Biochemist: What surface does this minibinder cover on its target, a bacterial HTH arsR-type domain-containing protein?

Target: MSMQPGDETESTPHRHPPRSASGQPPASAMERTAQLFRALGDTPRLRLLHLLLEGEWCVSELVATTGEKFSTMSQRLRILRSEGLVNRRRDGNHIFYSLQDQHVADLIRTAVAHAMELESVDVPIDPNTDAD

Starting binder: NNKEDKIKLDALSMAFFALRRKFIEKLKEIIEGGEVSKEDIKELKELLKEMNKFARKFRKIVKKKDDEEYKELAHFFRERIKRLRRALRRIAQ

Predicted starting complex, target first:
């Protein structure tokens, strides 16, 4: 009797967890991710998304704060919504936009923070000039 | 046509916000200075009158359109005028 419990690892000292089809992102998810990053490659869109980190905004408040044309802001928000970056909801006489979810918020926050570290310069902050 | 109306709506809203900015700046000067003159009140009243003129023109065009965001902006103008009128009444007493 010569039983020796062997820990015989073949030629692979590390093992990956098994993968299942349900655990892998579909190919279409990777394509949508690429499209998401392409959509973010626009400074006016990034500035708007960064404002939305503060919470919900109606189009009227965004225009009042940024000084941009209403038609330009409205179109930019429509594009961002079609790209899955913002949500739109109606509440009475107000239409609010917000970031799609926390994942988008984290993406924007992290990307901007990283870019600021590379420059080592404080980005000028537009003063809050809302009416009292 | 729609493009012509959008150009008019943009011009009217930009004019409204420029006047609102002037009103707010003047109001802040008065509050910081701690005194208000009769001339100050007249200027603020004239700014509100012009703001209301642009808001009425804007609303007239918006009534011809079925667009929720333009209607929201028309409502926003009315609410902002109401707030500024209340602020003016407070400093005028």
């Amino acid at each position: 009797m010569s039983m020796q419990p062997g820990d015989e690892t073949e030629s692979t000292p590390h093992r990956h967890p098994p993968r299942s089809a349900s655990g892998q992102p579909p190919a279409s998810a990777m394509e949508r991710t690429a499209q998401l990053f392409r959509a973010l490659g626009d400074t006016p869109r990034l500035r708007l998304l960064h404002l939305l980190l503060e919470g919900e905004w109606c189009v009227s408040e965004l225009v009042a704060t940024t000084g941009e044309k209403f038609s330009t802001m409205s179109q930019r928000l429509r594009i961002l919504r079609s790209e899955g970056l913002v949500n739109r909801r109606r509440d009475g006489n107000h239409i609010f936009y917000s970031l799609q979810d926390q994942h988008v918020a984290d993406l924007i926050r992290t990307a901007v923070a990283h870019a600021m570290e590379l420059e080592s310069v404080d980005v000028p902050i537009d003063p809050n000039t809302d009416a009292d | 046509n729609n493009k012509e109306d959008k150009i008019k709506l943009d011009a009217l809203s930009m004019a409204f916000f420029a006047l609102r900015r002037k009103f707010i700046e003047k109001l802040k000067e008065i509050i910081e200075g701690g005194e208000v003159s009769k001339e100050d009140i007249k200027e603020l009243k004239e700014l509100l009158k012009e703001m209301n003129k642009f808001a009425r023109k804007f609303r007239k065009i918006v009534k011809k359109k079925d667009d929720e965001e333009y209607k929201e902006l028309a409502h926003f103008f009315r609410e902002r005028i109401k707030r500024l009128r209340r602020a003016l009444r407070r400093i005028a007493q």

Structural biologist: Its first and third helices cover a hydrophobic patch around the target's Val59, Val63 and Phe70, and neighbouring strands bearing Arg88 and Arg90. All structures and outcomes here are computed, not measured.

Biochemist: How is binding affected by editing binder aspartate 10 to leucine, glutamate 68 to alanine, leucine 73 to phenylalanine and arginine 83 to histidine?

Structural biologist: Asp10 hydrogen-bonds to target Phe70 and Ser71, Glu68 pairs with both arginines, Leu73 touches target Ser60 and Phe70, and Arg83 has no steady partner. Predicted binding suffers badly, with no reliable pose. Lost polar contacts may contribute.

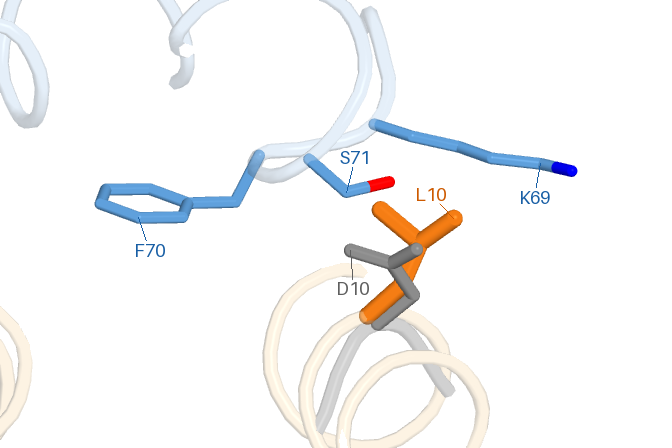
Aspartate 10 to leucine overlaid on the parent's pose near target Lys69, Phe70 and Ser71, with old side chain gray, new orange and target blue. Throughout, dashed lines are the polar contacts of just the one model drawn; a bond that most other predictions lack is treated as absent in the text.

Biochemist: Does leucine 73 to tyrosine with phenylalanine 76 to leucine make a stronger binder?

Structural biologist: Both original residues touch target Ser60, and Phe76 also meets target Glu61. The variant is predicted to be much weaker and cannot be placed confidently. Tyrosine may be too bulky.

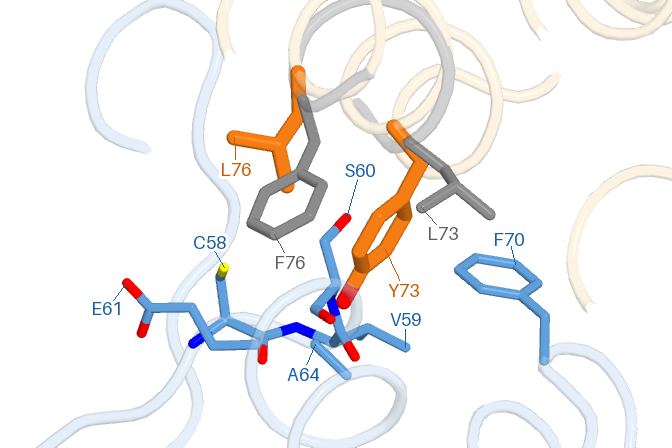
Leucine 73 to tyrosine and phenylalanine 76 to leucine, overlaid near target Ser60 and Phe70.

Biochemist: Would aspartate 10 to serine, arginine 20 to alanine, glutamate 69 to aspartate and glutamate 72 to serine help or hurt?

Structural biologist: Unlike Asp10, Arg20 lacks steady contacts. Glu69 engages target Ser74, Arg88 and Tyr97, and Glu72 the backbone of target Ile95. The edits hurt greatly in the prediction, leaving the pose uncertain. Shorter side chains may miss their partners.

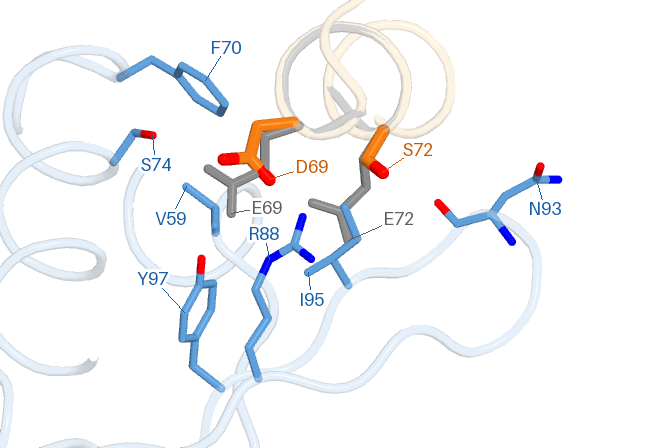
Glutamate 69 to aspartate and glutamate 72 to serine, overlaid near target Arg88 and Ile95.

Biochemist: Does glutamate 68 to aspartate raise, lower or preserve binding?

Structural biologist: Glu68, on the third helix, forms salt bridges with target Arg88 and Arg90. The edit raises predicted binding, making this the parent for further edits. Asp68 keeps both bridges and adds target Ile95, while binder Arg80 pairs with target Glu61. The shorter acid probably fits more snugly.

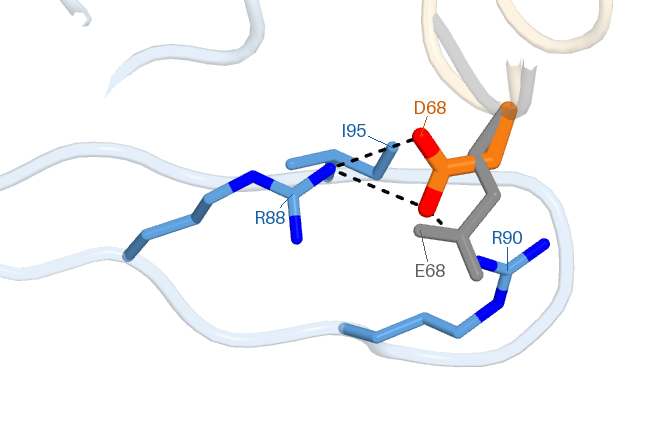
Glutamate 68 to aspartate beside target Arg88, Arg90 and Ile95.

Biochemist: Is methionine 14 to glutamine with phenylalanine 17 to leucine likely to strengthen binding?

Structural biologist: On the first helix, Met14 grazes target Gly67 and Lys69, while Phe17 covers target Val63 and Ala64. Yes, stronger binding is predicted, and both edits carry forward. Leu17 keeps those partners, and Gln14 hydrogen-bonds to the backbone of target Glu68, possibly explaining the gain.

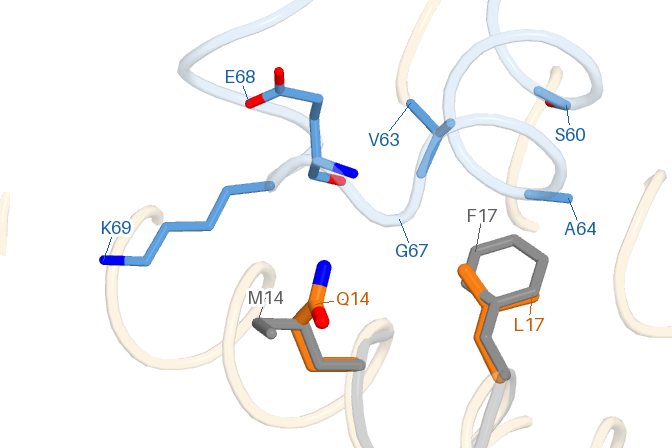
Methionine 14 to glutamine and phenylalanine 17 to leucine near target Val63, Ala64 and Glu68.

Biochemist: How is binding affected by leucine 17 to phenylalanine, tyrosine 70 to alanine, histidine 75 to tyrosine and leucine 84 to alanine?

Structural biologist: Leu17 meets target Val63 and Ala64, Tyr70 target Phe70, and His75 target Asn93; Leu84 has no steady partner. Predicted binding improves, giving a new parent. Those contacts persist and binder Asp10 now also packs against target Ser71, though binder Gln14 and Glu69 lose hydrogen bonds. The contacts don't clearly explain the gain.

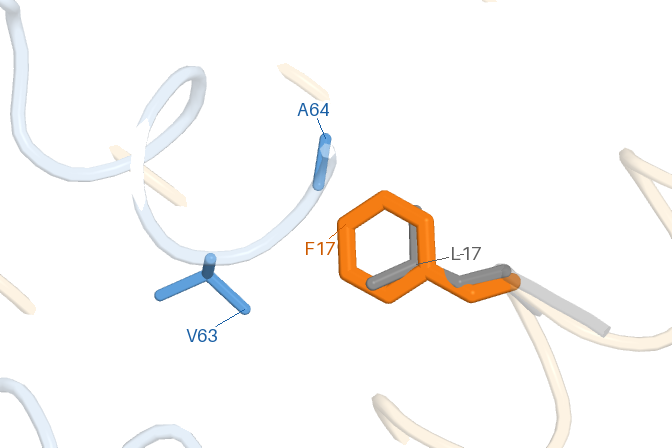
Leucine 17 to phenylalanine beside target Val63 and Ala64.

Biochemist: Is the leucine 73 to serine variant a stronger binder?

Structural biologist: Leu73 rests against target Ser60 and Phe70. No, it is predicted to be weaker. Serine hydrogen-bonds to Ser60 but leaves Phe70, suggesting that a polar bond cannot replace hydrophobic packing here.

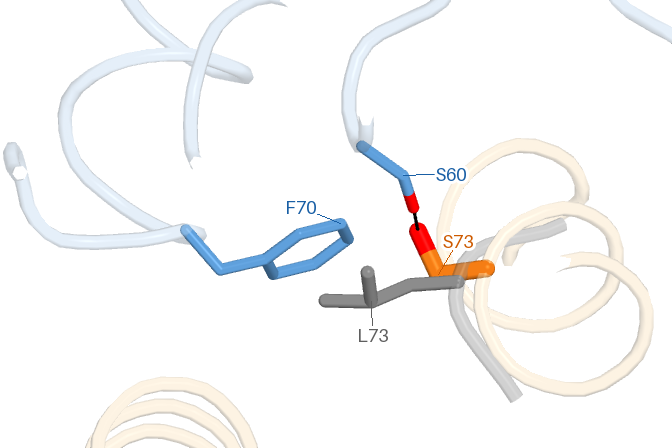
Leucine 73 to serine beside target Ser60 and Phe70.

Biochemist: Would glutamate 72 to alanine help or hurt?

Structural biologist: Glu72 touches target Cys58 and His94 and hydrogen-bonds to target Val59, Ser60 and Ile95. Neither, really, by the prediction, so the parent stays. Only its backbone bond to Ser60 survives. Perhaps the cost of shedding water offsets what the carboxylate's bonds provide.

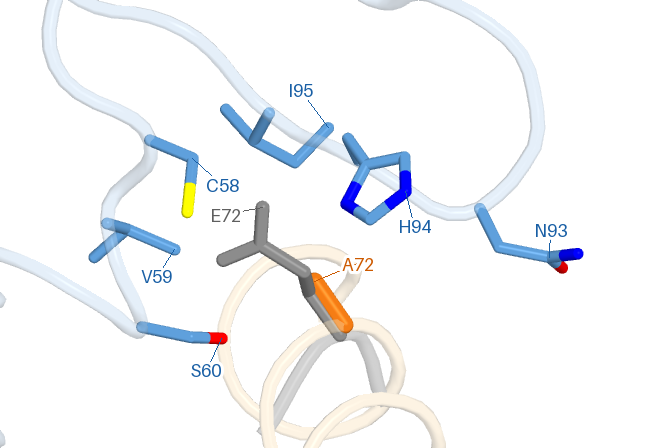
Glutamate 72 to alanine near target Ser60, His94 and Ile95.

Biochemist: Do glutamine 14 to leucine, glutamate 69 to asparagine, glutamate 72 to alanine and leucine 73 to methionine raise, lower or preserve binding?

Structural biologist: Gln14 skims target Lys69, Glu69 pairs with target Arg88, and Glu72 and Leu73 meet target Ser60. Predicted binding drops sharply, without a trustworthy pose. Since Ala72 alone is tolerated, suspicion falls on the others, perhaps the charge lost at 69.

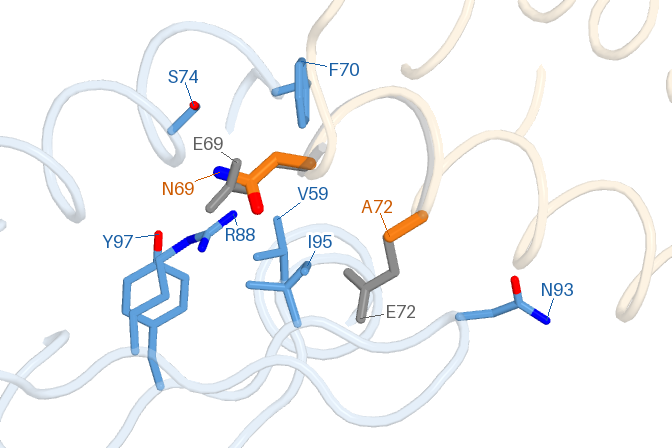
Glutamate 72 to alanine and glutamate 69 to asparagine, overlaid near target Arg88 and Ile95.

Biochemist: Are aspartate 10 to glutamate, glutamine 14 to glutamate, aspartate 68 to proline and alanine 70 to lysine likely to strengthen binding?

Structural biologist: Asp10 and Gln14 border target Lys69, Asp68 the arginines, and Ala70 target Phe70. No, far weaker binding is expected, and no convincing pose emerges. Proline cannot form salt bridges and may distort the helix.

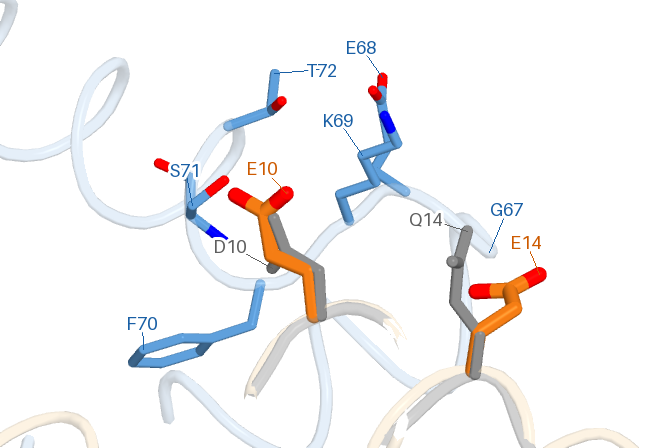
Aspartate 10 to glutamate and glutamine 14 to glutamate, overlaid near target Lys69 and Ser71.

Biochemist: How is binding affected by serine 13 to glycine, lysine 42 to alanine, glutamate 69 to aspartate and alanine 70 to valine?

Structural biologist: Glu69 and Ala70 touch target Phe70, Ser13 brushes it, and Lys42 lacks steady contacts. Predicted binding falls. Asp69 keeps the salt bridge but loses target Ile95, and glycine may loosen the first helix; either could matter.

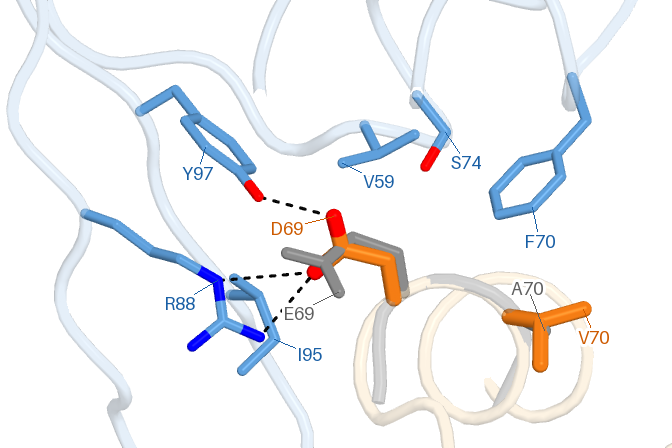
Glutamate 69 to aspartate and alanine 70 to valine near target Phe70, Arg88 and Ile95.

Biochemist: Do phenylalanine 17 to asparagine, glutamate 69 to tryptophan, leucine 73 to valine and phenylalanine 76 to leucine make a stronger binder?

Structural biologist: Together the originals cover target Val59, Ser60, Val63 and Phe70. No, the prediction is much weaker, with no dependable placement. Reduced hydrophobic cover and a bulky replacement for the acid are plausible causes.

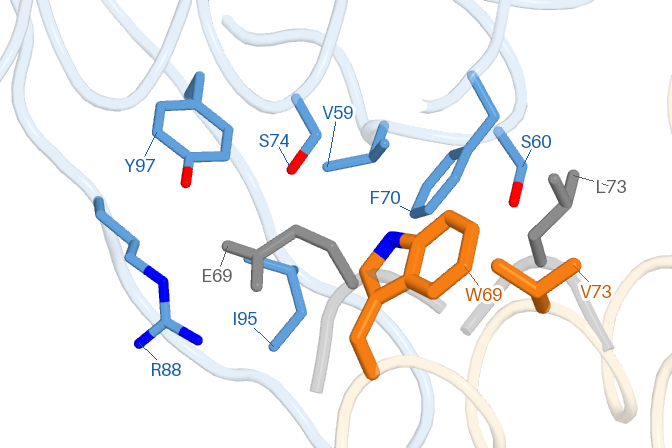
Glutamate 69 to tryptophan and leucine 73 to valine, overlaid near target Phe70 and Arg88.

Biochemist: Would alanine 70 to valine with leucine 73 to tyrosine help or hurt?

Structural biologist: Both positions touch target Phe70. The pair hurts modelled binding severely, leaving the pose unresolved. Both trials with Tyr73 end this way, suggesting crowding, though neither isolates it.

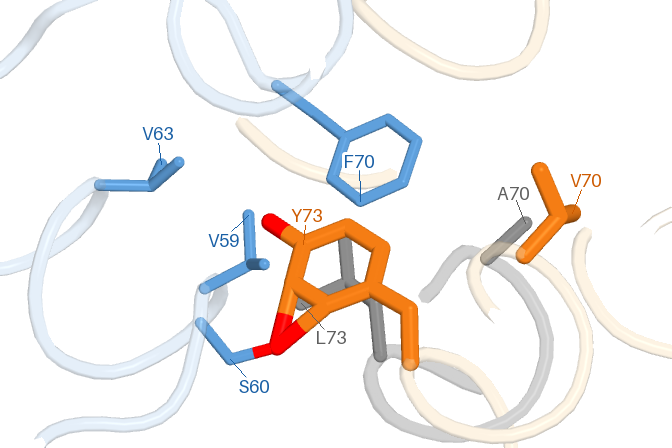
Leucine 73 to tyrosine and alanine 70 to valine near target Ser60 and Phe70.

Biochemist: Do aspartate 67 to phenylalanine, leucine 73 to lysine, tyrosine 75 to leucine and phenylalanine 76 to leucine raise, lower or preserve binding?

Structural biologist: Asp67, in a loop, grazes target Phe70; the others cover target Ser60, Phe70 and Asn93. Computed binding falls steeply. The binder sits differently, with no edited residue in steady contact, perhaps because burying lysine's charge is costly.

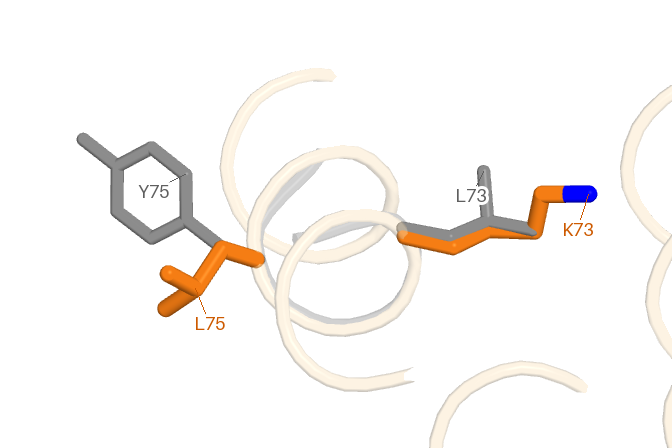
Leucine 73 to lysine and tyrosine 75 to leucine, with the parent overlaid on the new pose and no target residue near enough to draw.

Biochemist: Is aspartate 10 to glutamate with aspartate 68 to glutamine likely to strengthen binding?

Structural biologist: Asp10 hydrogen-bonds to target Phe70 and Ser71, and Asp68 bridges the arginines. No, it is predicted to weaken greatly. Glu10 keeps those bonds, but Gln68 trades the salt bridges for a hydrogen bond to target Arg90, so lost charge seems the likelier cause.

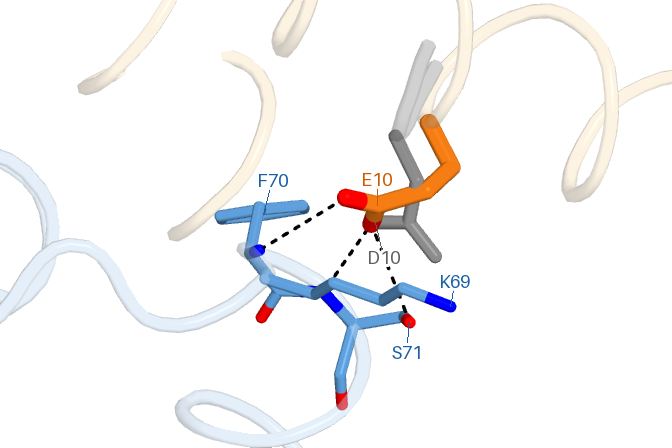
Aspartate 10 to glutamate beside target Lys69, Phe70 and Ser71.

Biochemist: How is binding affected by aspartate 68 to glutamine with phenylalanine 76 to isoleucine?

Structural biologist: Asp68 holds the arginines, and Phe76 touches target Ser60. Predicted binding is far worse. Ile76 keeps that contact, but the bridges vanish again, and binder Glu72 loses bonds to target Val59 and Ser60. This also suggests that the charge matters.

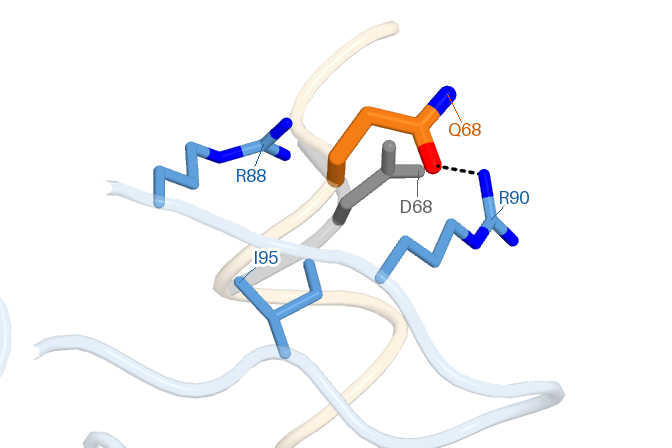
Aspartate 68 to glutamine near target Arg88, Arg90 and Ile95.

Biochemist: Do lysine 3 to glutamate, glutamate 32 to lysine, alanine 74 to leucine and tyrosine 75 to phenylalanine make a stronger binder?

Structural biologist: Only Tyr75 has a steady partner, target Asn93. No, predicted binding is about the same, so the parent stays. Phe75 keeps Asn93 and adds target His94, suggesting the hydroxyl is dispensable.

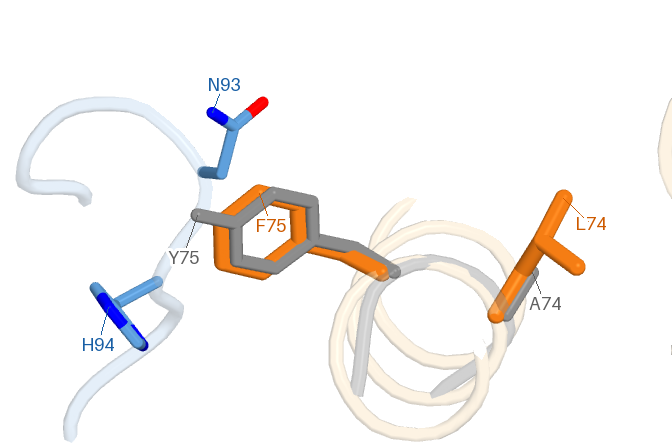
Tyrosine 75 to phenylalanine and alanine 74 to leucine, with target Asn93 and His94.

Biochemist: Which design comes out best?

Structural biologist: The sixth trial's, predicted to bind far better than the start. It carries Gln14, Asp68, Ala70, Tyr75 and Ala84: NNKEDKIKLDALSQAFFALRRKFIEKLKEIIEGGEVSKEDIKELKELLKEMNKFARKFRKIVKKKDDDEAKELAYFFRERIKRARRALRRIAQ

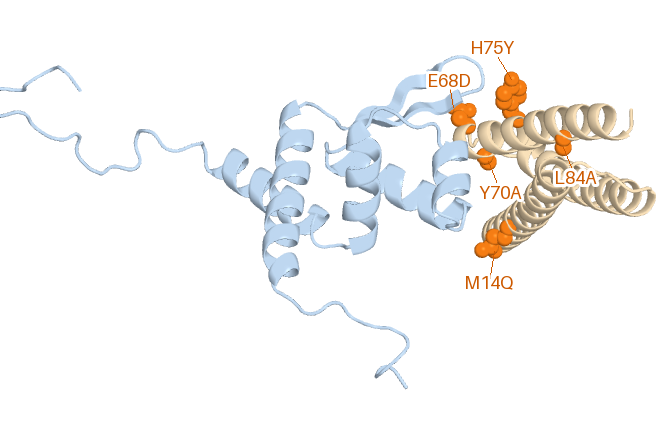
The final complex, with target pale blue, binder pale orange and side chains differing from the start as orange spheres.

Biochemist: So what does this target want from a binder?

Structural biologist: The predictions favor acids around a hydrophobic centre. Binder Asp68 pairs with target Arg88 and Arg90, outperforming glutamate; binder Glu69 reaches target Arg88 and Tyr97; and binder Asp10 bonds to the target backbone at Phe70 and Ser71. Binder Leu73 supplies central packing, flanked by Phe17, a small Ala70, Phe76 and an aromatic ring at 75, while the Glu72 side chain appears optional. The predictions discourage serine at 73 and, from combined edits only, aromatic or charged residues there, removing the acids at 68 or 69, and shrinking Phe76.